# Designing a minibinder against a GntR family transcriptional regulator

Target, a GntR family transcriptional regulator from Bacillota: MFRIDQRNSTPIYQQLVQEVKEAILKGLLRPSERLPSVRELAVQLTINPNTIQKSYQELERQGIIENLQGKGTFVAEHYRPTKDRERLSILKDDLRRILVDAHYLGLNEDELLRMVEQLLTELKMGEDNR

Starting binder: SPDRTRVVFLEIRFDILVRNNPSKPAFERLLRAFRRALRRLRRRFRRSGLSPRLVDEAEERGREYERRFEAQ

Here is the predicted structure of the unmutated complex.
Amino acid sequence: MFRIDQRNSTPIYQQLVQEVKEAILKGLLRPSERLPSVRELAVQLTINPNTIQKSYQELERQGIIENLQGKGTFVAEHYRPTKDRERLSILKDDLRRILVDAHYLGLNEDELLRMVEQLLTELKMGEDNR
Amino acid sequence: SPDRTRVVFLEIRFDILVRNNPSKPAFERLLRAFRRALRRLRRRFRRSGLSPRLVDEAEERGREYERRFEAQ
Repeated sequence: MFRIDQRNSTPIYQQLVQEVKEAILKGLLRPSERLPSVRELAVQLTINPNTIQKSYQELERQGIIENLQGKGTFVAEHYRPTKDRERLSILKDDLRRILVDAHYLGLNEDELLRMVEQLLTELKMGEDNR
Repeated sequence: SPDRTRVVFLEIRFDILVRNNPSKPAFERLLRAFRRALRRLRRRFRRSGLSPRLVDEAEERGREYERRFEAQ
């Protein structure tokens, strides 16, 4: 599962956002589970606190985590989508781009659907595989 | 549990670190922190009467992280 991607230009804060979302999807981080503070996580991971702060702010904006004043930061008890139509539109544009790239890589429809099924299976490797 | 959550975030850090061409000192520091966190988690599982299987699996992933880093 360990991959090396020499072309990774994605900002570190976005990589952290993605990794946290995948951990929640896979059930490694549970709803209502307490997360480390920005300061604690920065020390633990040796990552600039501003990067952690930016990641937590984005996760909170998306409704993935909640900061409860005086109590800390938690995985949201149930997912609350931000109802962000702009993000849905961006998602569709990204998918269109991926499909066009897949065509120029020579993938036929069956191969593409199999790839999607494999990725969905990998992402659902949580406690009850849902 | 704070001990389990710490392990999850350290594994996240390994994934990010590898994708961003890590220095050897940064990798070794993270590996030491990960092993320390796993020791704490193992003690917690033992005290609770829980099987250490999840800890054993995480330790094996730690060895895999090390092998892949050294193969770079």

All structures and binding outcomes here are predicted by computer, not measured in a laboratory.

## Mutant 1

The starting binder is the first template. In its first helix, Phe9 packs against target Val20, Leu29, Leu35, Pro36 and Leu41, Ile16 against target Gln15, Leu16 and Glu19, and Asn20 hydrogen-bonds to target Gln15. Should F9L+I16Q+N20P be prioritized?

Result: No, predicted binding falls sharply, and no reliable pose emerges. A smaller hydrophobic anchor, a polar replacement for isoleucine and a helix-breaking proline could each contribute.

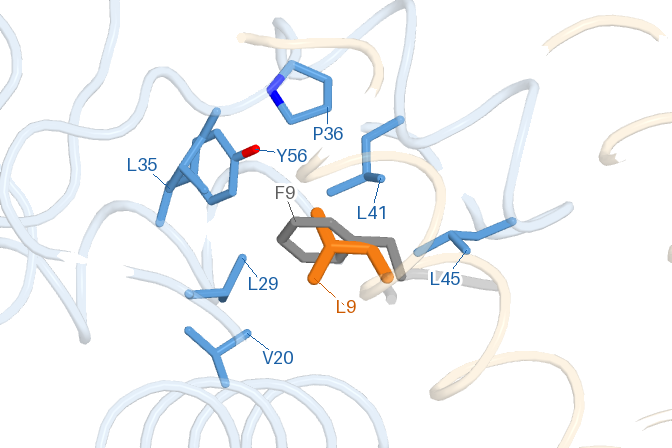
F9L beside target Val20, Leu29, Leu35 and Leu41, with the old side chain gray, the new one orange and target residues blue. The close-ups each come from a single predicted structure, whose polar contacts are dashed; the discussion ignores those that don't recur across predictions.

## Mutant 2

Binder Phe14, in the first helix, has no consistent target contact. Does predicted binding go down after F14W?

Result: Yes, it goes down, and the pose becomes uncertain. Contacts do not explain this, though the larger ring might crowd the binder's own fold.

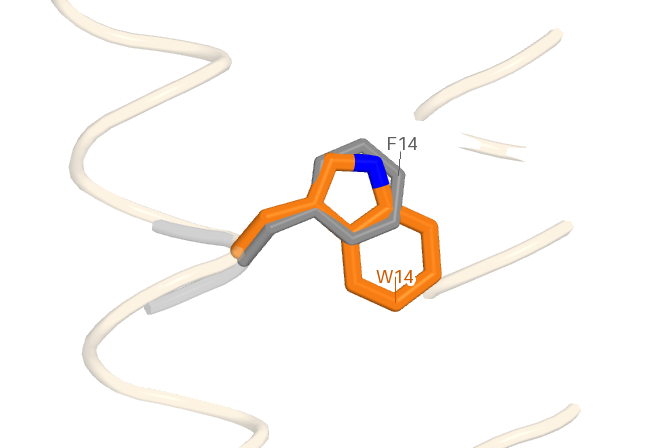
F14W, with no target residue near enough to draw.

## Mutant 3

Binder Asn20 hydrogen-bonds to target Gln15. The claim is that N20L improves predicted binding. Agree or disagree?

Result: Disagree; it is predicted to bind worse, with no dependable pose. Leucine's side chain cannot hydrogen-bond, so it probably suits this polar spot poorly.

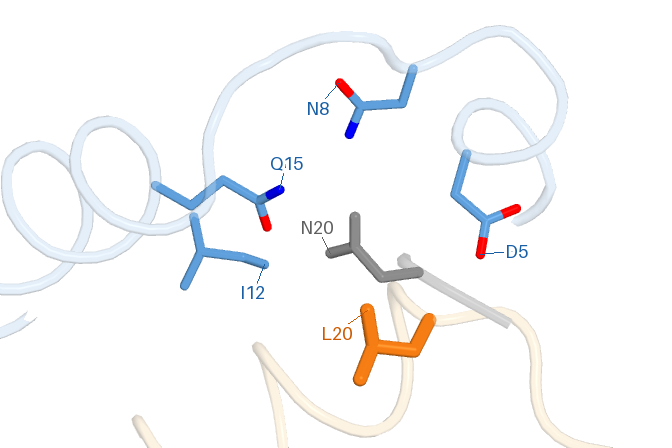
N20L near target Asp5, Asn8, Ile12 and Gln15.

## Mutant 4

Binder Phe9 sits among hydrophobic target residues, Ile16 touches target Gln15, Leu16 and Glu19, and loop residue Asn21 has no lasting contact. Would ordering F9L+I16Y+N21S give a better binder?

Result: No, a much worse one is predicted, and its placement is unresolved. F9L also appears in mutant 1, making it a suspect, but neither mutant isolates it.

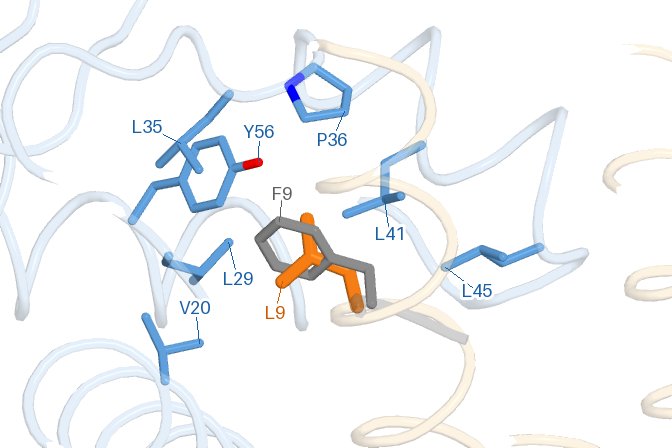
F9L among target Val20, Leu29, Leu35, Pro36 and Leu41.

## Mutant 5

Binder Ile12, in the first helix, rests against target Glu19 and Val20. Does I12K help or hurt predicted binding?

Result: It hurts greatly, leaving no trustworthy pose. Although target Glu19 offers an opposite charge, this position likely needs a compact hydrophobic side chain to cover target Val20.

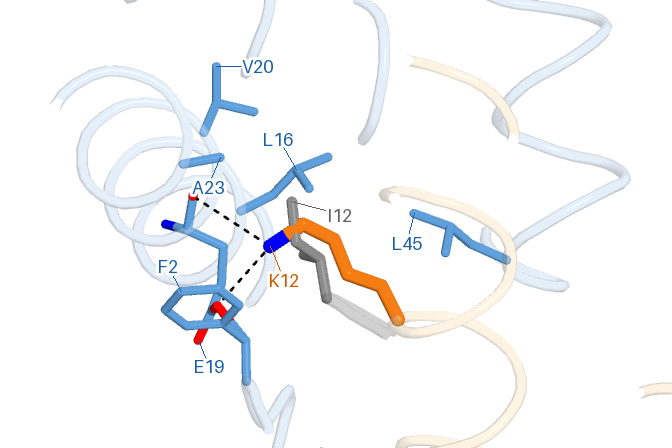
I12K beside target Leu16, Glu19, Val20 and Ala23.

## Mutant 6

Binder Phe9 occupies the hydrophobic patch, Leu10 touches target Gln44, and Ile12 meets target Glu19 and Val20. Does F9M+L10A+I12Y deserve priority?

Result: No, predicted binding drops steeply, and the model cannot place the binder reliably. Losing a ring, shortening leucine and adding bulk may together spoil the helix's fit.

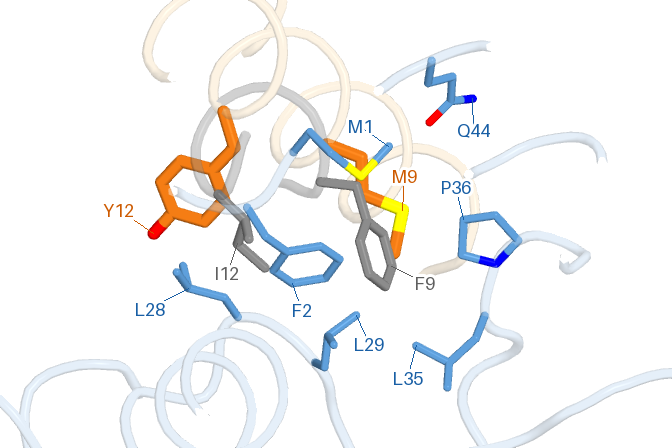
F9M and I12Y with target Leu28, Leu29, Leu35, Pro36 and Gln44.

## Mutant 7

Binder Leu10 touches target Gln44, Arg19 forms a salt bridge with target Glu19, and Arg68, in the third helix, grazes target Phe2. Does L10T+R19L+R68Y lower predicted binding?

Result: Yes, it does, and no firm pose is found. Leucine cannot keep the salt bridge, a plausible cost, but the other mutations may matter too.

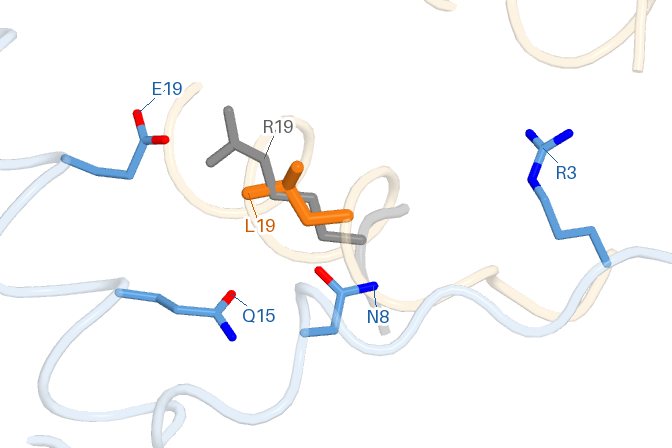
R19L near target Arg3, Asn8, Gln15 and Glu19.

## Mutant 8

Binder Asn21, in the loop after the first helix, makes no regular target contact. Is it fair to claim that N21Q beats the template?

Result: No, predicted binding is about equal, so the template stays. Gln21 also stays clear of the target, which may explain the tolerance. Elsewhere, binder Thr5 trades its hydrogen bond to target Glu33 for packing, while binder Arg4 and Asp15 settle against target Arg30 and Glu19, respectively.

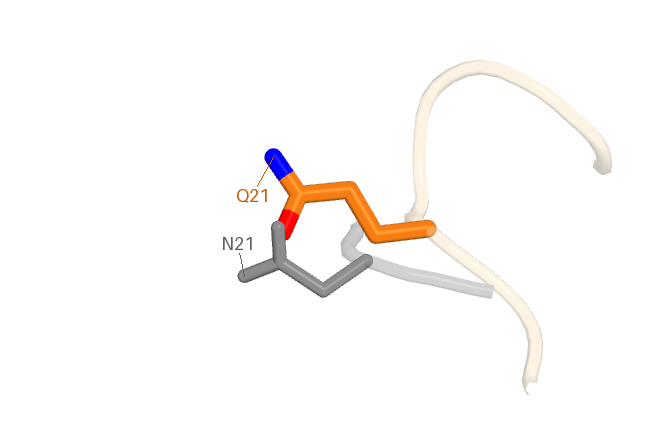
N21Q, with the old binder overlaid on the new pose and no target residue near enough to draw.

## Mutant 9

Binder Ile16 packs against target Gln15, Leu16 and Glu19. Would ordering I16L give a better binder?

Result: Yes, a better one is predicted, and it becomes the template. Binder Leu16 keeps target Gln15 and Leu16, while binder Asp15 now packs against target Glu19 in its place. Leucine branches farther from the backbone and favors helices more than isoleucine, which may improve the fit.

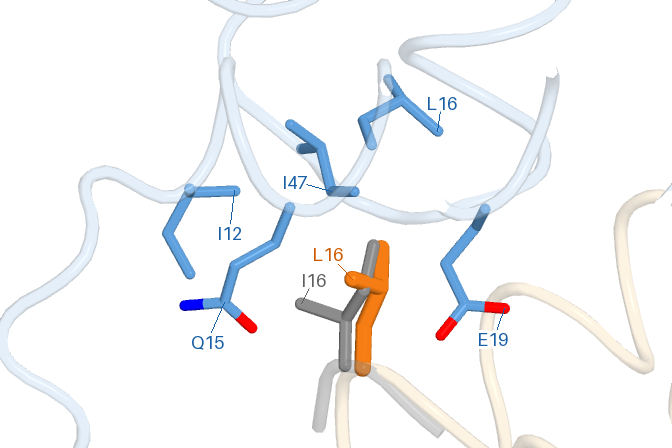
I16L beside target Ile12, Gln15, Leu16, Glu19 and Ile47.

## Mutant 10

Binder Asn20 still hydrogen-bonds to target Gln15. Does N20H help or hurt predicted binding?

Result: It hurts badly. His20 only brushes target Asn8, Ile12 and Gln15, and the hydrogen bond is gone. Together with N20L, this suggests that the small amide's geometry matters, beyond polarity alone.

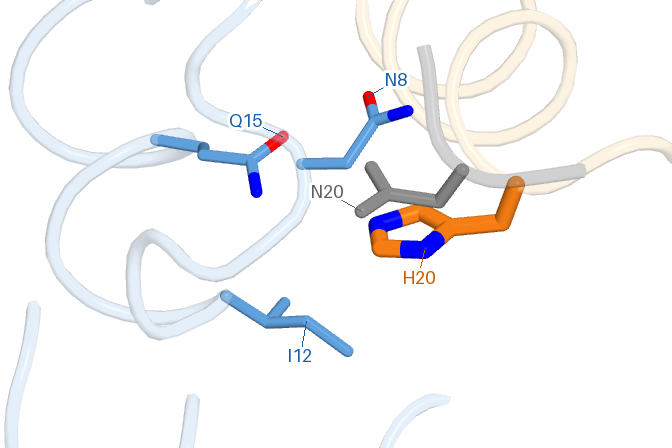
N20H near target Asn8, Ile12 and Gln15.

## Mutant 11

The binder's last residue, Gln72, lies against target Phe2. Should Q72L be prioritized?

Result: There is no particular reason to; predicted binding is essentially unchanged, and the template stays. Leu72 holds no stable contact, so this terminal interaction probably contributes little.

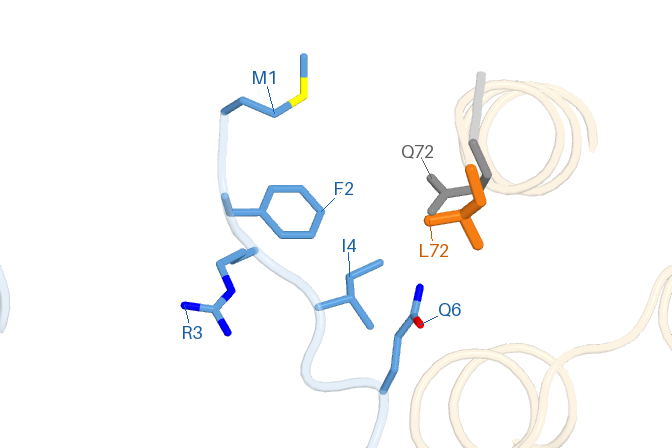
Q72L near target Met1, Phe2 and Arg3.

## Mutant 12

Binder Phe69, in the third helix, has no persistent target contact. Does predicted binding decline with F69Y?

Result: Yes, it declines. Tyr69 has no persistent contact either, so the interface offers no explanation for the added hydroxyl's cost.

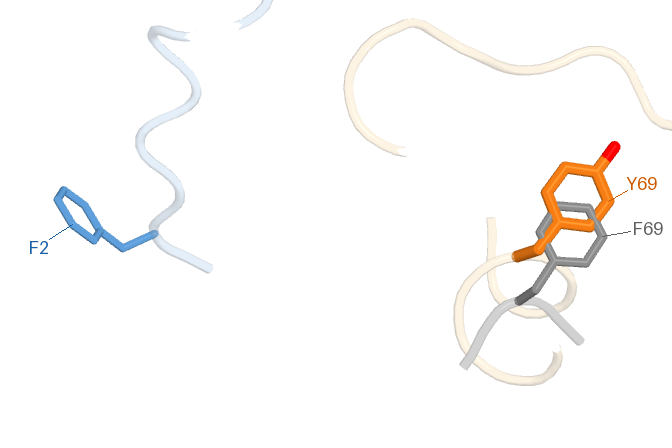
F69Y with target Phe2.

## Mutant 13

Binder Leu10 touches target Gln44, Arg19 pairs with target Glu19, and Asn21 now skims target Asp5 and Arg7. The claim is that L10Q+R19Y+N21H outperforms the template. Agree or disagree?

Result: Disagree; it is predicted to bind far worse, without a credible pose. As in mutant 7, Leu10 and the salt bridge are removed together, so their contributions cannot be separated.

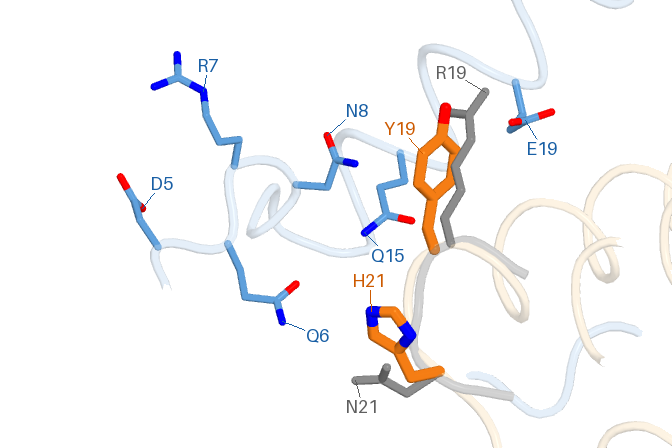
R19Y and N21H near target Asp5, Arg7, Gln15 and Glu19.

## Mutant 14

Binder Arg4, early in the first helix, hydrogen-bonds to the backbone of target Leu28 and forms a salt bridge with target Glu33, close to the like-charged target Arg30. Would ordering R4Y give a better binder?

Result: No, a far worse one is predicted, with no settled pose. Arginine's charge pairing and hydrogen bond apparently outweigh any repulsion.

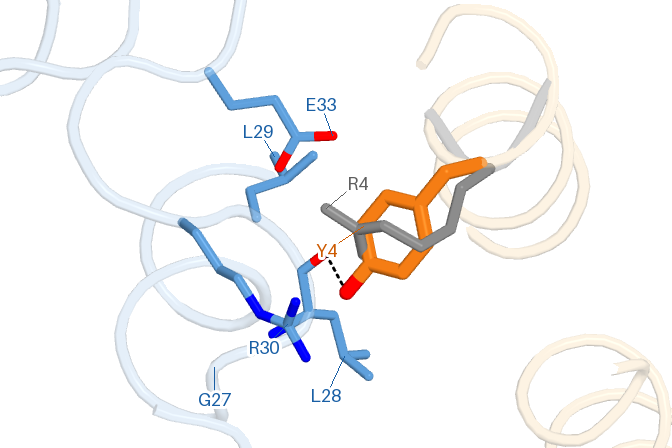
R4Y beside target Leu28, Arg30 and Glu33.

## Mutant 15

Binder Asn21 lightly touches target Asp5 and Arg7. Does N21E help or hurt predicted binding?

Result: It probably hurts. Glu21 makes no sustained contact, and binder Arg6 and Leu10 lose target Gln44, although binder Arg4 gains packing against target Arg30. Since neutral glutamine was tolerated, a negative charge near target Asp5 may be responsible.

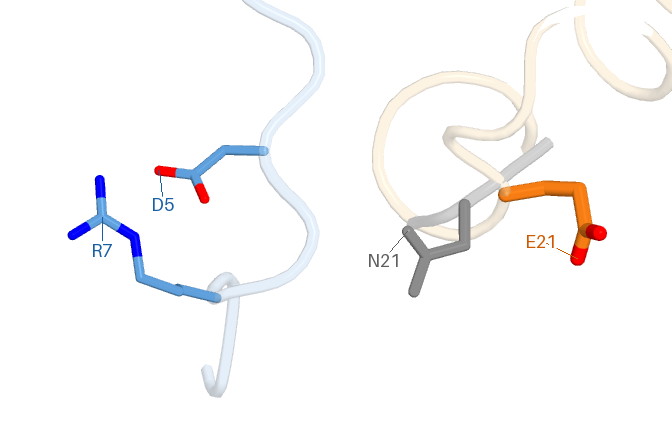
N21E near target Asp5 and Arg7.

## Mutant 16

Binder Thr5 hydrogen-bonds to target Glu33 and touches target Pro36, Leu16 packs against target Gln15 and Leu16, and Phe69 has no steady partner. Is T5V+L16I+F69M worth prioritizing?

Result: No, predicted binding falls. Val5 packs against target Leu29, Glu33 and Pro36 but loses the hydrogen bond. Ile16 regains target Glu19 as binder Asp15 loses it, and Met69 remains unengaged. Undoing mutant 9 likely contributes, as may removing threonine's hydroxyl.

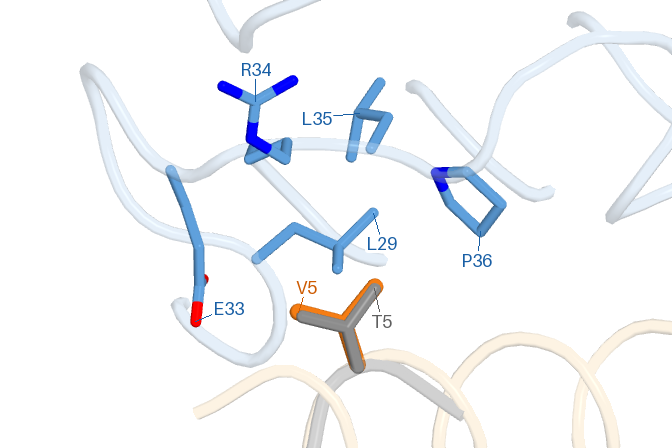
T5V beside target Leu29, Glu33, Arg34 and Pro36.

## Mutant 17

Binder Phe9 packs against target Val20, Leu29, Leu35, Pro36 and Leu41. Does predicted binding go down with F9L alone?

Result: Yes, steeply, and no convincing pose remains. Leucine is hydrophobic but probably cannot fill the space as the broad aromatic ring does. This mutation could by itself account for mutants 1 and 4.

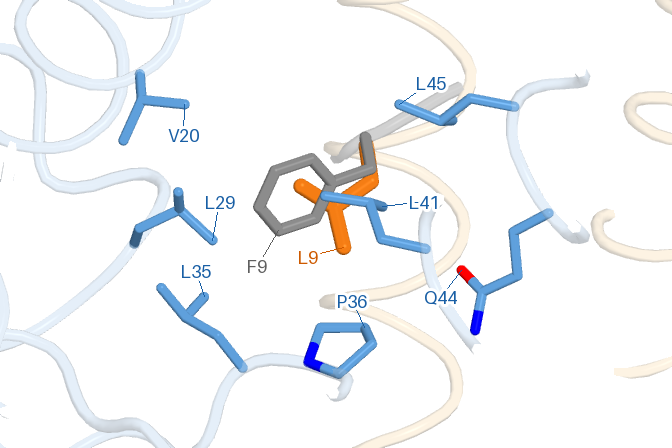
F9L among target Val20, Leu29, Leu35, Pro36 and Leu41.

## Mutant 18

Binder Arg13, in the first helix, hydrogen-bonds to the backbone of target Leu45 and packs against target Leu45 and Ile47. Binder Ser48, in the second helix, and Phe69 lack regular contacts. Would you agree that R13Q+S48A+F69M beats the template?

Result: Agree, it is predicted to bind far better and becomes the template. The pose shifts. Gln13 hydrogen-bonds to target Gln44 and the backbone of target Leu41, and packs against target Leu41 and Ile47. Binder Thr5 moves its hydrogen bond from target Glu33 to the backbone of target Arg34, and packs against target Leu29 and Glu33 instead of Pro36. Binder Arg6 stops packing against target Gln44.

The shorter, neutral glutamine may seat the helix better. However, no mutant isolates it, and Ala48 and Met69, though lacking stable contacts, could act through the fold.

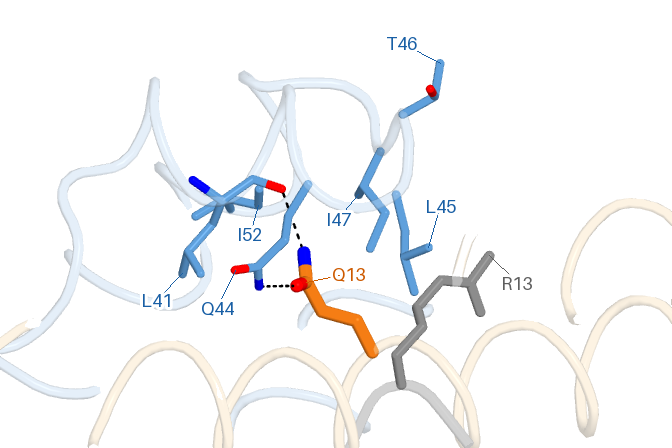
R13Q beside target Leu41, Gln44, Leu45 and Ile47.

## Mutant 19

Binder Thr5 touches target Leu29 and Glu33 and bonds to target Arg34's backbone. Binder Gln13 engages target Leu41, Gln44 and Ile47, while Lys24, in the second helix, has no fixed partner. Would ordering T5V+Q13R+K24R give a better binder?

Result: No, a much worse one is predicted, and the pose shifts. Val5 adds packing against target Pro36 but loses its hydrogen bond. Arg13 bonds to target Gln44's backbone and touches target Leu45, while Arg24 stays unengaged. Binder Arg6 loses a salt bridge with target Glu40, Phe9 loses target Tyr56, and Leu10 loses target Gln44. This fits a role for Thr5 and Gln13 in setting the pose, without separating them.

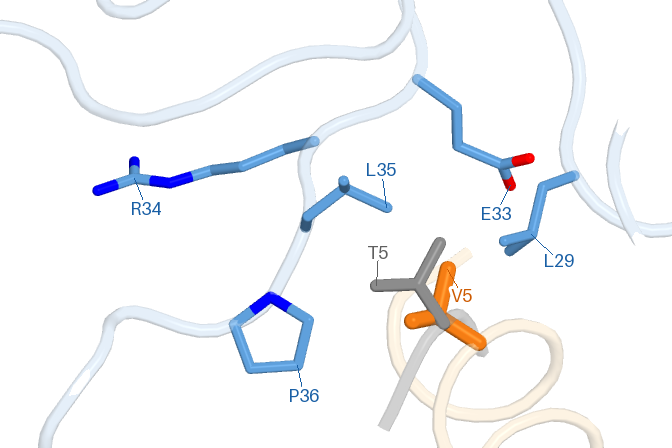
T5V near target Leu29, Glu33, Arg34 and Pro36.

## What this target wants from a binder

The best design is mutant 18, which carries R13Q+I16L+S48A+F69M relative to the start and is predicted to bind far better, with a confidently modelled interface.

Final binder: SPDRTRVVFLEIQFDLLVRNNPSKPAFERLLRAFRRALRRLRRRFRRAGLSPRLVDEAEERGREYERRMEAQ

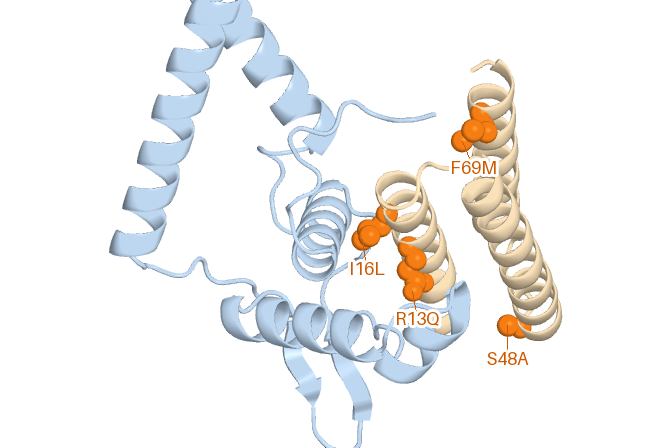
The final complex, with the target pale blue, the binder pale orange and side chains that differ from the start as orange spheres.

The predictions favor an interface carried by the binder's first helix. At its center, Phe9 sets an aromatic ring against target Val20, Leu29, Leu35, Pro36, Leu41 and Tyr56. Binder Val8, Leu10, Ile12 and Leu17 supply surrounding hydrophobic packing, and leucine is preferred to isoleucine at position 16.

Around this core, the predictions favor specific polar side chains: binder Arg4 for target Glu33 and the Leu28 backbone, and binder Asn20 for target Gln15. Less certainly, because they were changed only in combinations, they favor binder Thr5 for the target Arg34 backbone, Gln13 for target Leu41 and Gln44, and Arg19 for target Glu19.

They argue against shrinking binder Phe9, putting lysine at position 12, replacing Arg4 or Asn20, and probably placing a negative charge at position 21. Even positions without steady target contacts need care, since F14W and F69Y both weaken predicted binding.